# Minibinder mutations against the molybdopterin oxidoreductase 4Fe-4S cluster-binding subunit

Target sequence: MIKKLTCISCPIGCELTVYVEGDDIKVEGNRCPRGFEYAKNEVTNPQRMLTISVKVENGVMDLVSARTDRPIPKKMLEEAISYIKGLKVQAPIKRGDIIVKDLLNTGANLIATRTVLKK

Starting binder: YDPKIVKKALKKIKKYKKQLKKLKKKFKKKRKKKGKKGNKEIDEYFDENAEYLSNQIEFITKGVKEGKLSEEQIEYRLEFLEDQLESLYVLLNL

Here is the predicted structure of the unmutated complex.
């Protein structure tokens, strides 16, 4: 597998090429050890923003769009979705409201991205 | 109520309906490939939200054609459709 990254570990912003073959990780383009560690972390513990709908009670719509306010580990996405599937929030919900604080102890909050008014 | 607004809204709704149909087809394929390794809760969540979205497309289409929705209500509901499609896309690409 080949991934291209821009290193954020220093102001130089090295352009990195990461080769992944099973457990083997090879990094090109880093000018310091921090670039190697950054690339390694990005491929071994990928992070994703989660965008998802949450059930709404007594709203003009029965769902509200939401997203995490920071990436969470990709390996936790299915667990997060299962947790959120079981939620119901009471209208009104305003854009920016925290629906879930510290989702699954990730430090990420689930934030409403739209307003849903009460019926 | 402006015929241009109605025509534009129905065009967007038709686009979203096509996108939903494509997403449902791709998700059905993905579910078959995964077999017993699939996640039943994710599958149920997709099906429930996709059905709700289908029903909303029909409701909004009727409301637009019958002139029962204000311009503001049309815009709000079109944005809702787009947001829900994005959520389904996320489920497809897990």
């Amino acid at each position: 597998m080949i991934k291209k990254l821009t290193c954020i570990s220093c102001p130089i912003g090295c352009e990195l090429t990461v080769y992944v073959e099973g457990d083997d990780i090879k990094v090109e383009g880093n000018r310091c050890p921090r670039g190697f560690e950054y690339a390694k972390n990005e491929v071994t513990n990928p992070q994703r923003m989660l965008t998802i709908s949450v059930k709404v009670e007594n709203g003009v719509m029965d769902l509200v769009s939401a997203r995490t306010d920071r990436p969470i580990p990709k390996k936790m996405l299915e667990e997060a979705i299962s947790y959120i599937k079981g939620l119901k929030v009471q209208a009104p919900i305003k854009r920016g409201d925290i629906i879930v604080k510290d989702l699954l102890n990730t430090g990420a909050n689930l934030i409403a991205t739209r307003t849903v008014l009460k019926k | 109520y402006d015929p241009k607004i109605v025509k534009k809204a129905l065009k967007k709704i038709k686009k979203y309906k096509k996108q939903l149909k494509k997403l449902k087809k791709k998700f059905k394929k993905k579910r078959k490939k995964k077999g017993k390794k699939g996640n039943k809760e994710i599958d149920e969540y997709f099906d429930e939200n996709a059905e709700y979205l289908s029903n909303q497309i029909e409701f909004i289409t009727k409301g637009v054609k019958e002139g029962k929705l204000s311009e503001e209500q049309i815009e709000y509901r079109l944005e809702f459709l787009e947001d829900q499609l994005e959520s389904l896309y996320v489920l497809l690409n897990l």

All structures and effects on binding described here are computed, not measured.

## F59→R + S87→A

Binder F59, on helix 2, has no steady target contact, while S87, on helix 3, packs against target I52 and hydrogen-bonds to S53. Introducing F59→R + S87→A improves predicted binding, and the mutant becomes the baseline. A87 keeps the packing without the hydrogen bond, and R59 finds no stable partner. The contacts do not explain the gain.

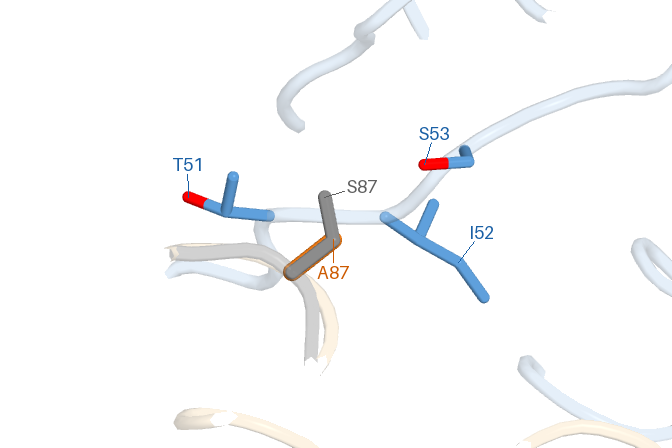
S87→A beside target T51, I52 and S53, with the old side chain gray, the new one orange and the target blue. Only one of the repeated predictions is pictured each time, with dashes for its possible hydrogen bonds; only those that persist from model to model count as bonds in the text.

## E41→L + E44→K

On helix 2, E41 hydrogen-bonds to target S82 and E44 forms a salt bridge with target K85. The predicted effect is a large loss against the baseline. L41 only packs on S82, and K44 has no steady contact. Losing both polar links and placing a positive charge near K85 probably hurts.

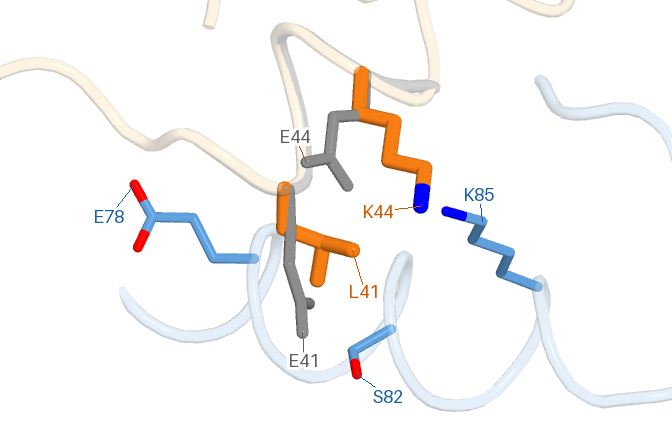
E41→L + E44→K near target E78, S82 and K85, with the old binder laid onto the new pose.

## E44→A + Q84→I

E44 pairs with target K85, and Q84, on helix 3, hydrogen-bonds to target S53 and packs on L63. These mutations make modelled binding weaker. A44 gives up the salt bridge, and I84 keeps only the packing. Binder Y45 and N49 pick up bonds to S53, apparently without making up the difference.

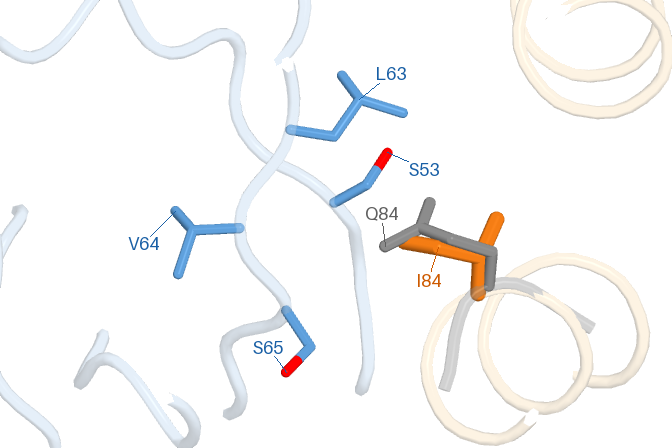
Q84→I with target S53, L63, V64 and S65.

## N49→V + Y52→F

Both helix 2 residues touch target L63, and Y52 also packs on D62 and bonds to its backbone. According to the model, the pair decreases binding. V49 shifts to target S53, while F52 keeps its packing but has no hydroxyl for the bond. Either change could be responsible.

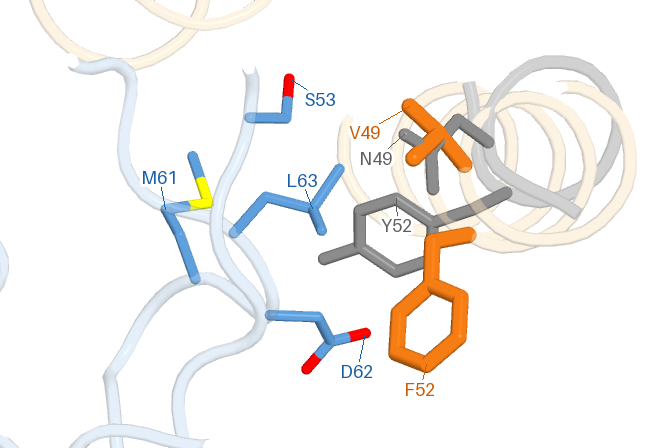
N49→V + Y52→F with target S53, M61, D62 and L63.

## Q56→Y + R77→Y

Q56 on helix 2 and R77 on helix 3 both rest against M61 in a target loop. Predicted binding moves sharply downward. Both tyrosines still pack on M61, and Y56 adds hydrogen bonds to target D62, so the contacts offer no explanation. Two rings may crowd this loop.

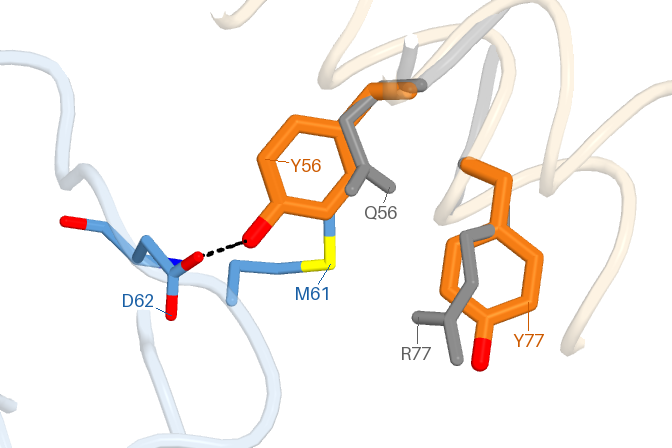
Q56→Y + R77→Y beside target M61 and D62.

## Y52→K + D83→Q

Y52 lies against target D62 and L63, bonding to the D62 backbone, while D83, on helix 3, packs on target S65 and forms a salt bridge with R114. Introducing these mutations greatly impairs predicted binding. K52 loses the backbone bond and sits against the like-charged target K55. Q83 bonds to S65 but loses R114. Both charge changes look unfavorable.

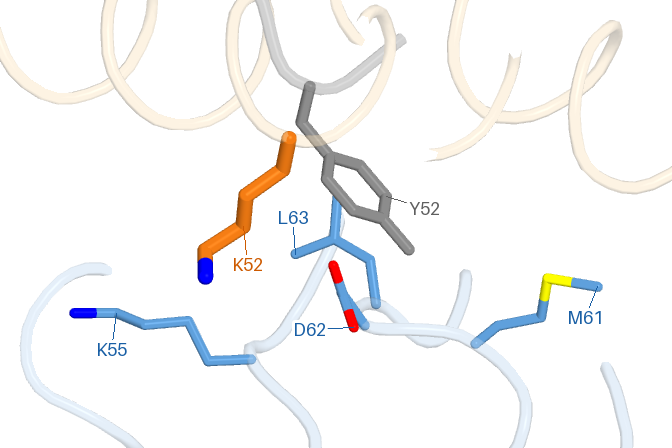
Y52→K with target K55, M61, D62 and L63.

## Q84→W + L94→F

Q84 touches target S53 and L63, and the binder's terminal L94 packs on target L77 and I81. Computed binding is much reduced relative to the baseline. F94 keeps the same partners, but W84 loses the S53 hydrogen bond and reaches target M61. Binder F80 loses L63, suggesting that the bulky indole displaces its neighbors.

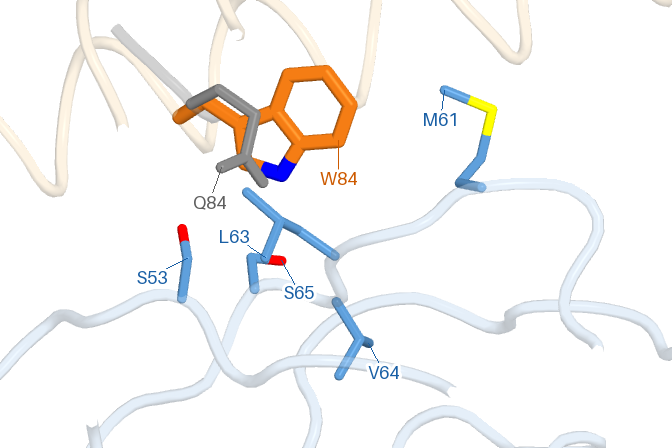
Q84→W with target S53, M61, L63, V64 and S65.

## Y45→H + Y76→R

Y45, on helix 2, packs on target I52 and K85 and bonds to the S53 backbone. Y76, on helix 3, covers target V60 and M61 and bonds to the T115 backbone. The pair makes predicted binding far weaker. The model cannot place this mutant reliably, so its contacts are unknown. One or both tyrosines may anchor the interface.

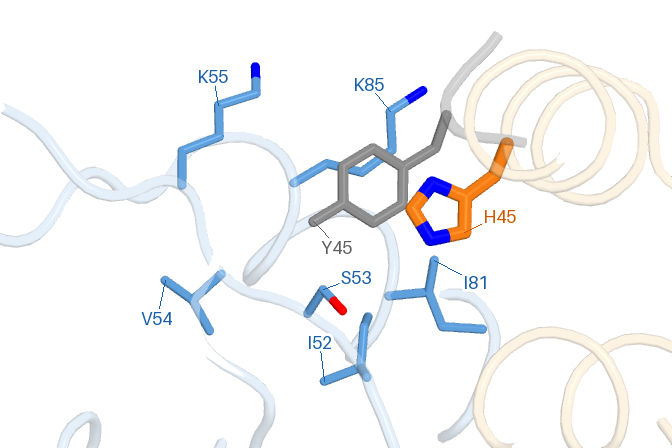
Y45→H with target I52, S53, V54, K55, I81 and K85.

## E41→D + F80→A

E41 hydrogen-bonds to target S82, and F80, on helix 3, packs on target M61 and L63. According to the model, binding increases, and this mutant becomes the baseline. D41 keeps the bond and adds packing on S82, while A80 touches only M61. Binder Y45 gains target I81, though Y52 loses its D62 backbone bond. Shorter side chains may let the helices seat better.

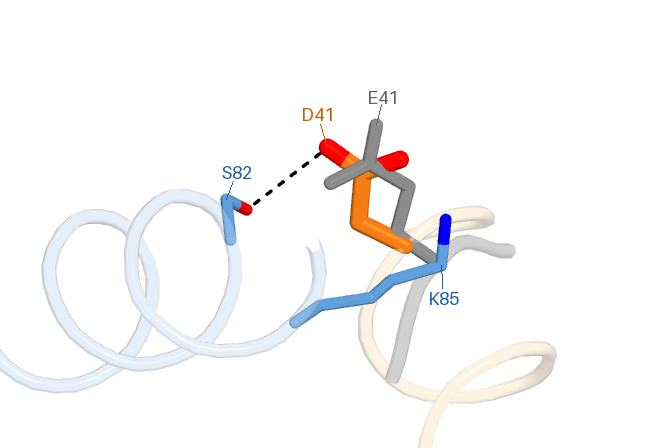
E41→D beside target S82 and K85.

## Q56→K + E79→W

Q56 now packs on target M61 and D62 and bonds to the D62 backbone, while E79, on helix 3, pairs with target R114. Predicted binding falls steeply. K56 retains only M61, and W79 packs on R114 without a salt bridge. The lost polar links are plausible causes.

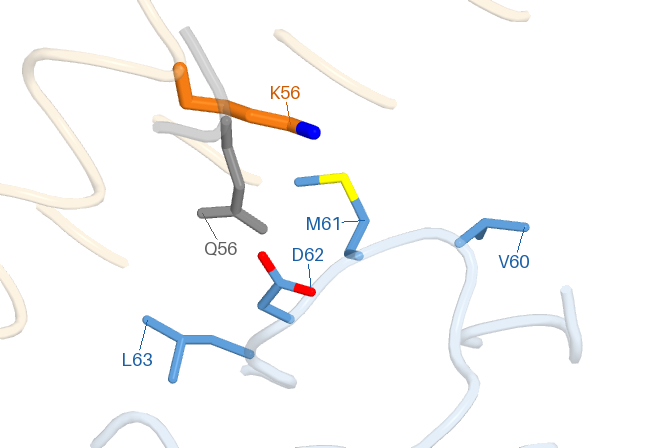
Q56→K with target V60, M61, D62 and L63.

## Y76→V + A87→I

Y76 spans target V60, M61, R114 and T115, and A87 sits against target T51 and I52. Introducing the pair severely impairs modelled binding. V76 has no steady contact, while I87 additionally reaches target S53 and S65. Valine seems too short to replace the ring, and isoleucine may overfill its site.

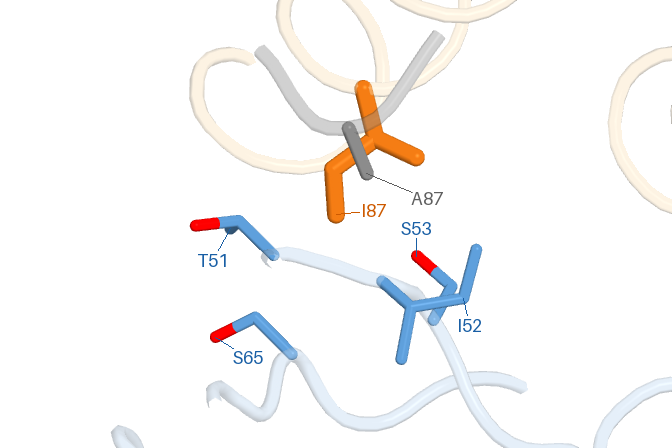
A87→I with target T51, I52, S53 and S65.

## R59→I + R77→N

In this baseline, R59 forms a salt bridge with target D62, and R77 packs on target M61. The predicted effect is reduced binding. I59 has no steady contact and N77 only grazes M61, so this loop probably benefits from longer side chains.

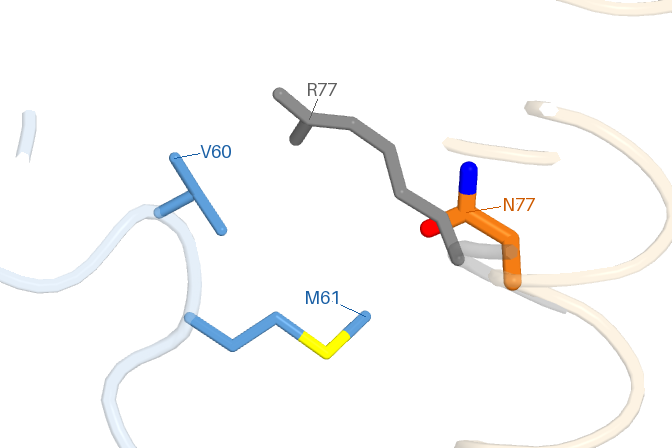
R77→N beside target V60 and M61.

## R59→V + A87→L

R59 pairs with target D62, and A87 packs on target T51 and I52. These mutations make computed binding much weaker. V59 loses the salt bridge, and L87 trades T51 for target S53. Both mutants that enlarge A87 fare badly, suggesting limited room, although each also removes a contact elsewhere.

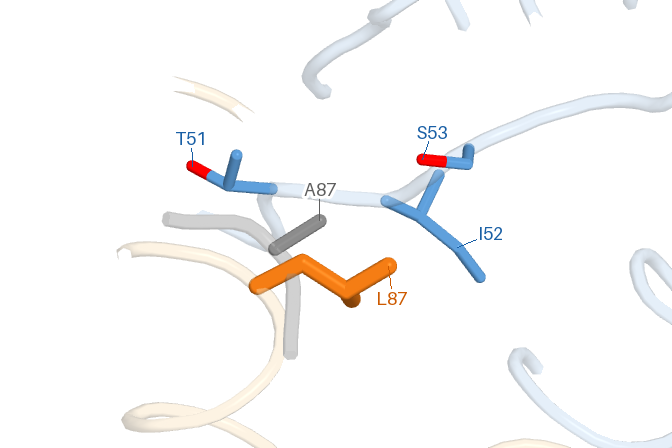
A87→L with target T51, I52 and S53.

## E79→Q + N93→D

E79 pairs with target R114, while N93, late in helix 3, has no steady contact. According to the model, binding is essentially unaffected, and the baseline stays. Q79 scarcely reaches R114, and D93 remains unengaged. The E79 salt bridge therefore appears dispensable.

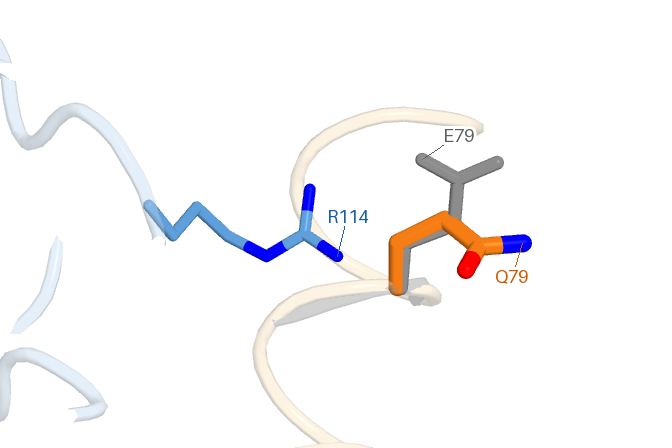
E79→Q beside target R114.

## A80→P + L91→Y

On helix 3, A80 packs on target M61 and L91 just brushes target I81. Predicted binding drops sharply. Y91 packs on target I52 and I81, but P80 only grazes M61 and S65. Proline lacks a backbone NH and may distort the helix, though the larger Y91 could also contribute.

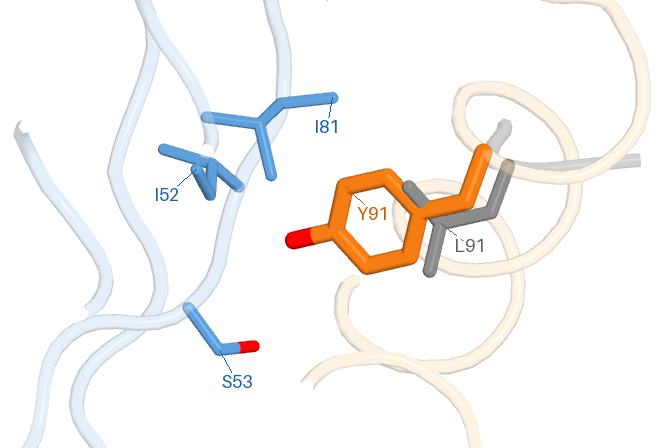
L91→Y with target I52, S53 and I81.

## Y45→W + N49→V

Y45 packs on target I52, I81 and K85 and bonds to the S53 backbone, while N49 touches target L63. Introducing the pair has little effect on predicted binding, so it is not kept. W45 loses the bond but adds target K55, and V49 makes only faint contact with L63. Broader aromatic packing may offset the losses.

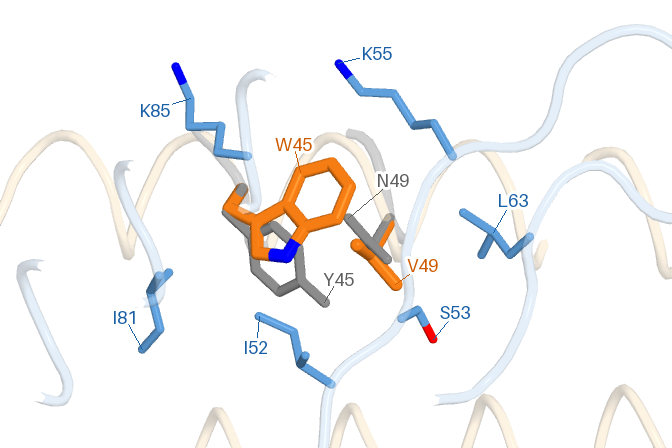
Y45→W + N49→V with target I52, S53, K55, L63, I81 and K85.

## Y52→I + R77→Y

Y52 packs on target K55, D62 and L63, and R77 on target M61. Predicted binding improves, making this mutant the baseline. Binder I52 keeps all three partners, Y77 covers target V60 as well as M61, and binder I60 also reaches M61. Better nonpolar coverage of this loop is a likely reason. The earlier loss with R77→Y may reflect its partner Q56→Y, or the F80 then present.

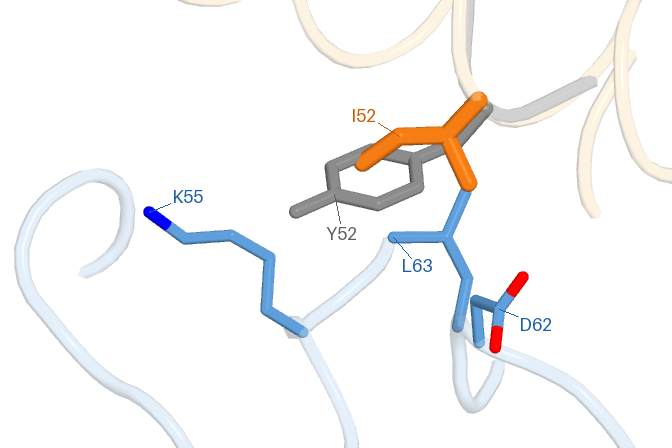
Y52→I with target K55, D62 and L63.

## The resulting design

The best design carries E41→D + Y52→I + F59→R + R77→Y + F80→A + S87→A. It has a confidently modelled interface and is predicted to bind far better than the start.

Final sequence: YDPKIVKKALKKIKKYKKQLKKLKKKFKKKRKKKGKKGNKDIDEYFDENAEILSNQIERITKGVKEGKLSEEQIEYYLEALEDQLEALYVLLNL

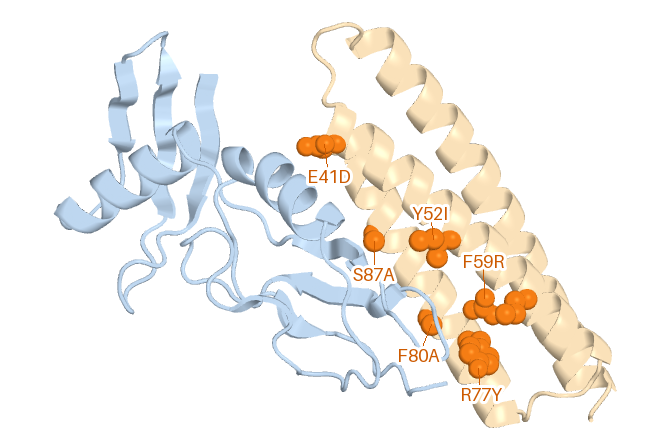
The whole final complex, with the target pale blue, the binder pale orange and the changed side chains as orange spheres.

## What the predictions favor

Mutations were tested in pairs, so these preferences are inferences. The predictions favor a large aromatic at binder position 45, against target I52, I81 and K85, and tyrosines at 76 and 77 over target V60 and M61. Isoleucine suits binder position 52 beside target L63, and alanine suits 80 and 87, where space appears tight.

Around this packing, they favor acids at 41, 44 and 83, facing target S82, K85 and R114 respectively. Glutamines at 56 and 84 bond to the backbone of target D62 and L63, and arginine at 59 pairs with D62. Position 79 tolerates a neutral glutamine.

The changes to avoid are lysine at 44, 52 or 56, added bulk at 56, 84 or 87, proline within helix 3, and loss of the ring at 76. Extra contacts alone do not ensure better predicted binding.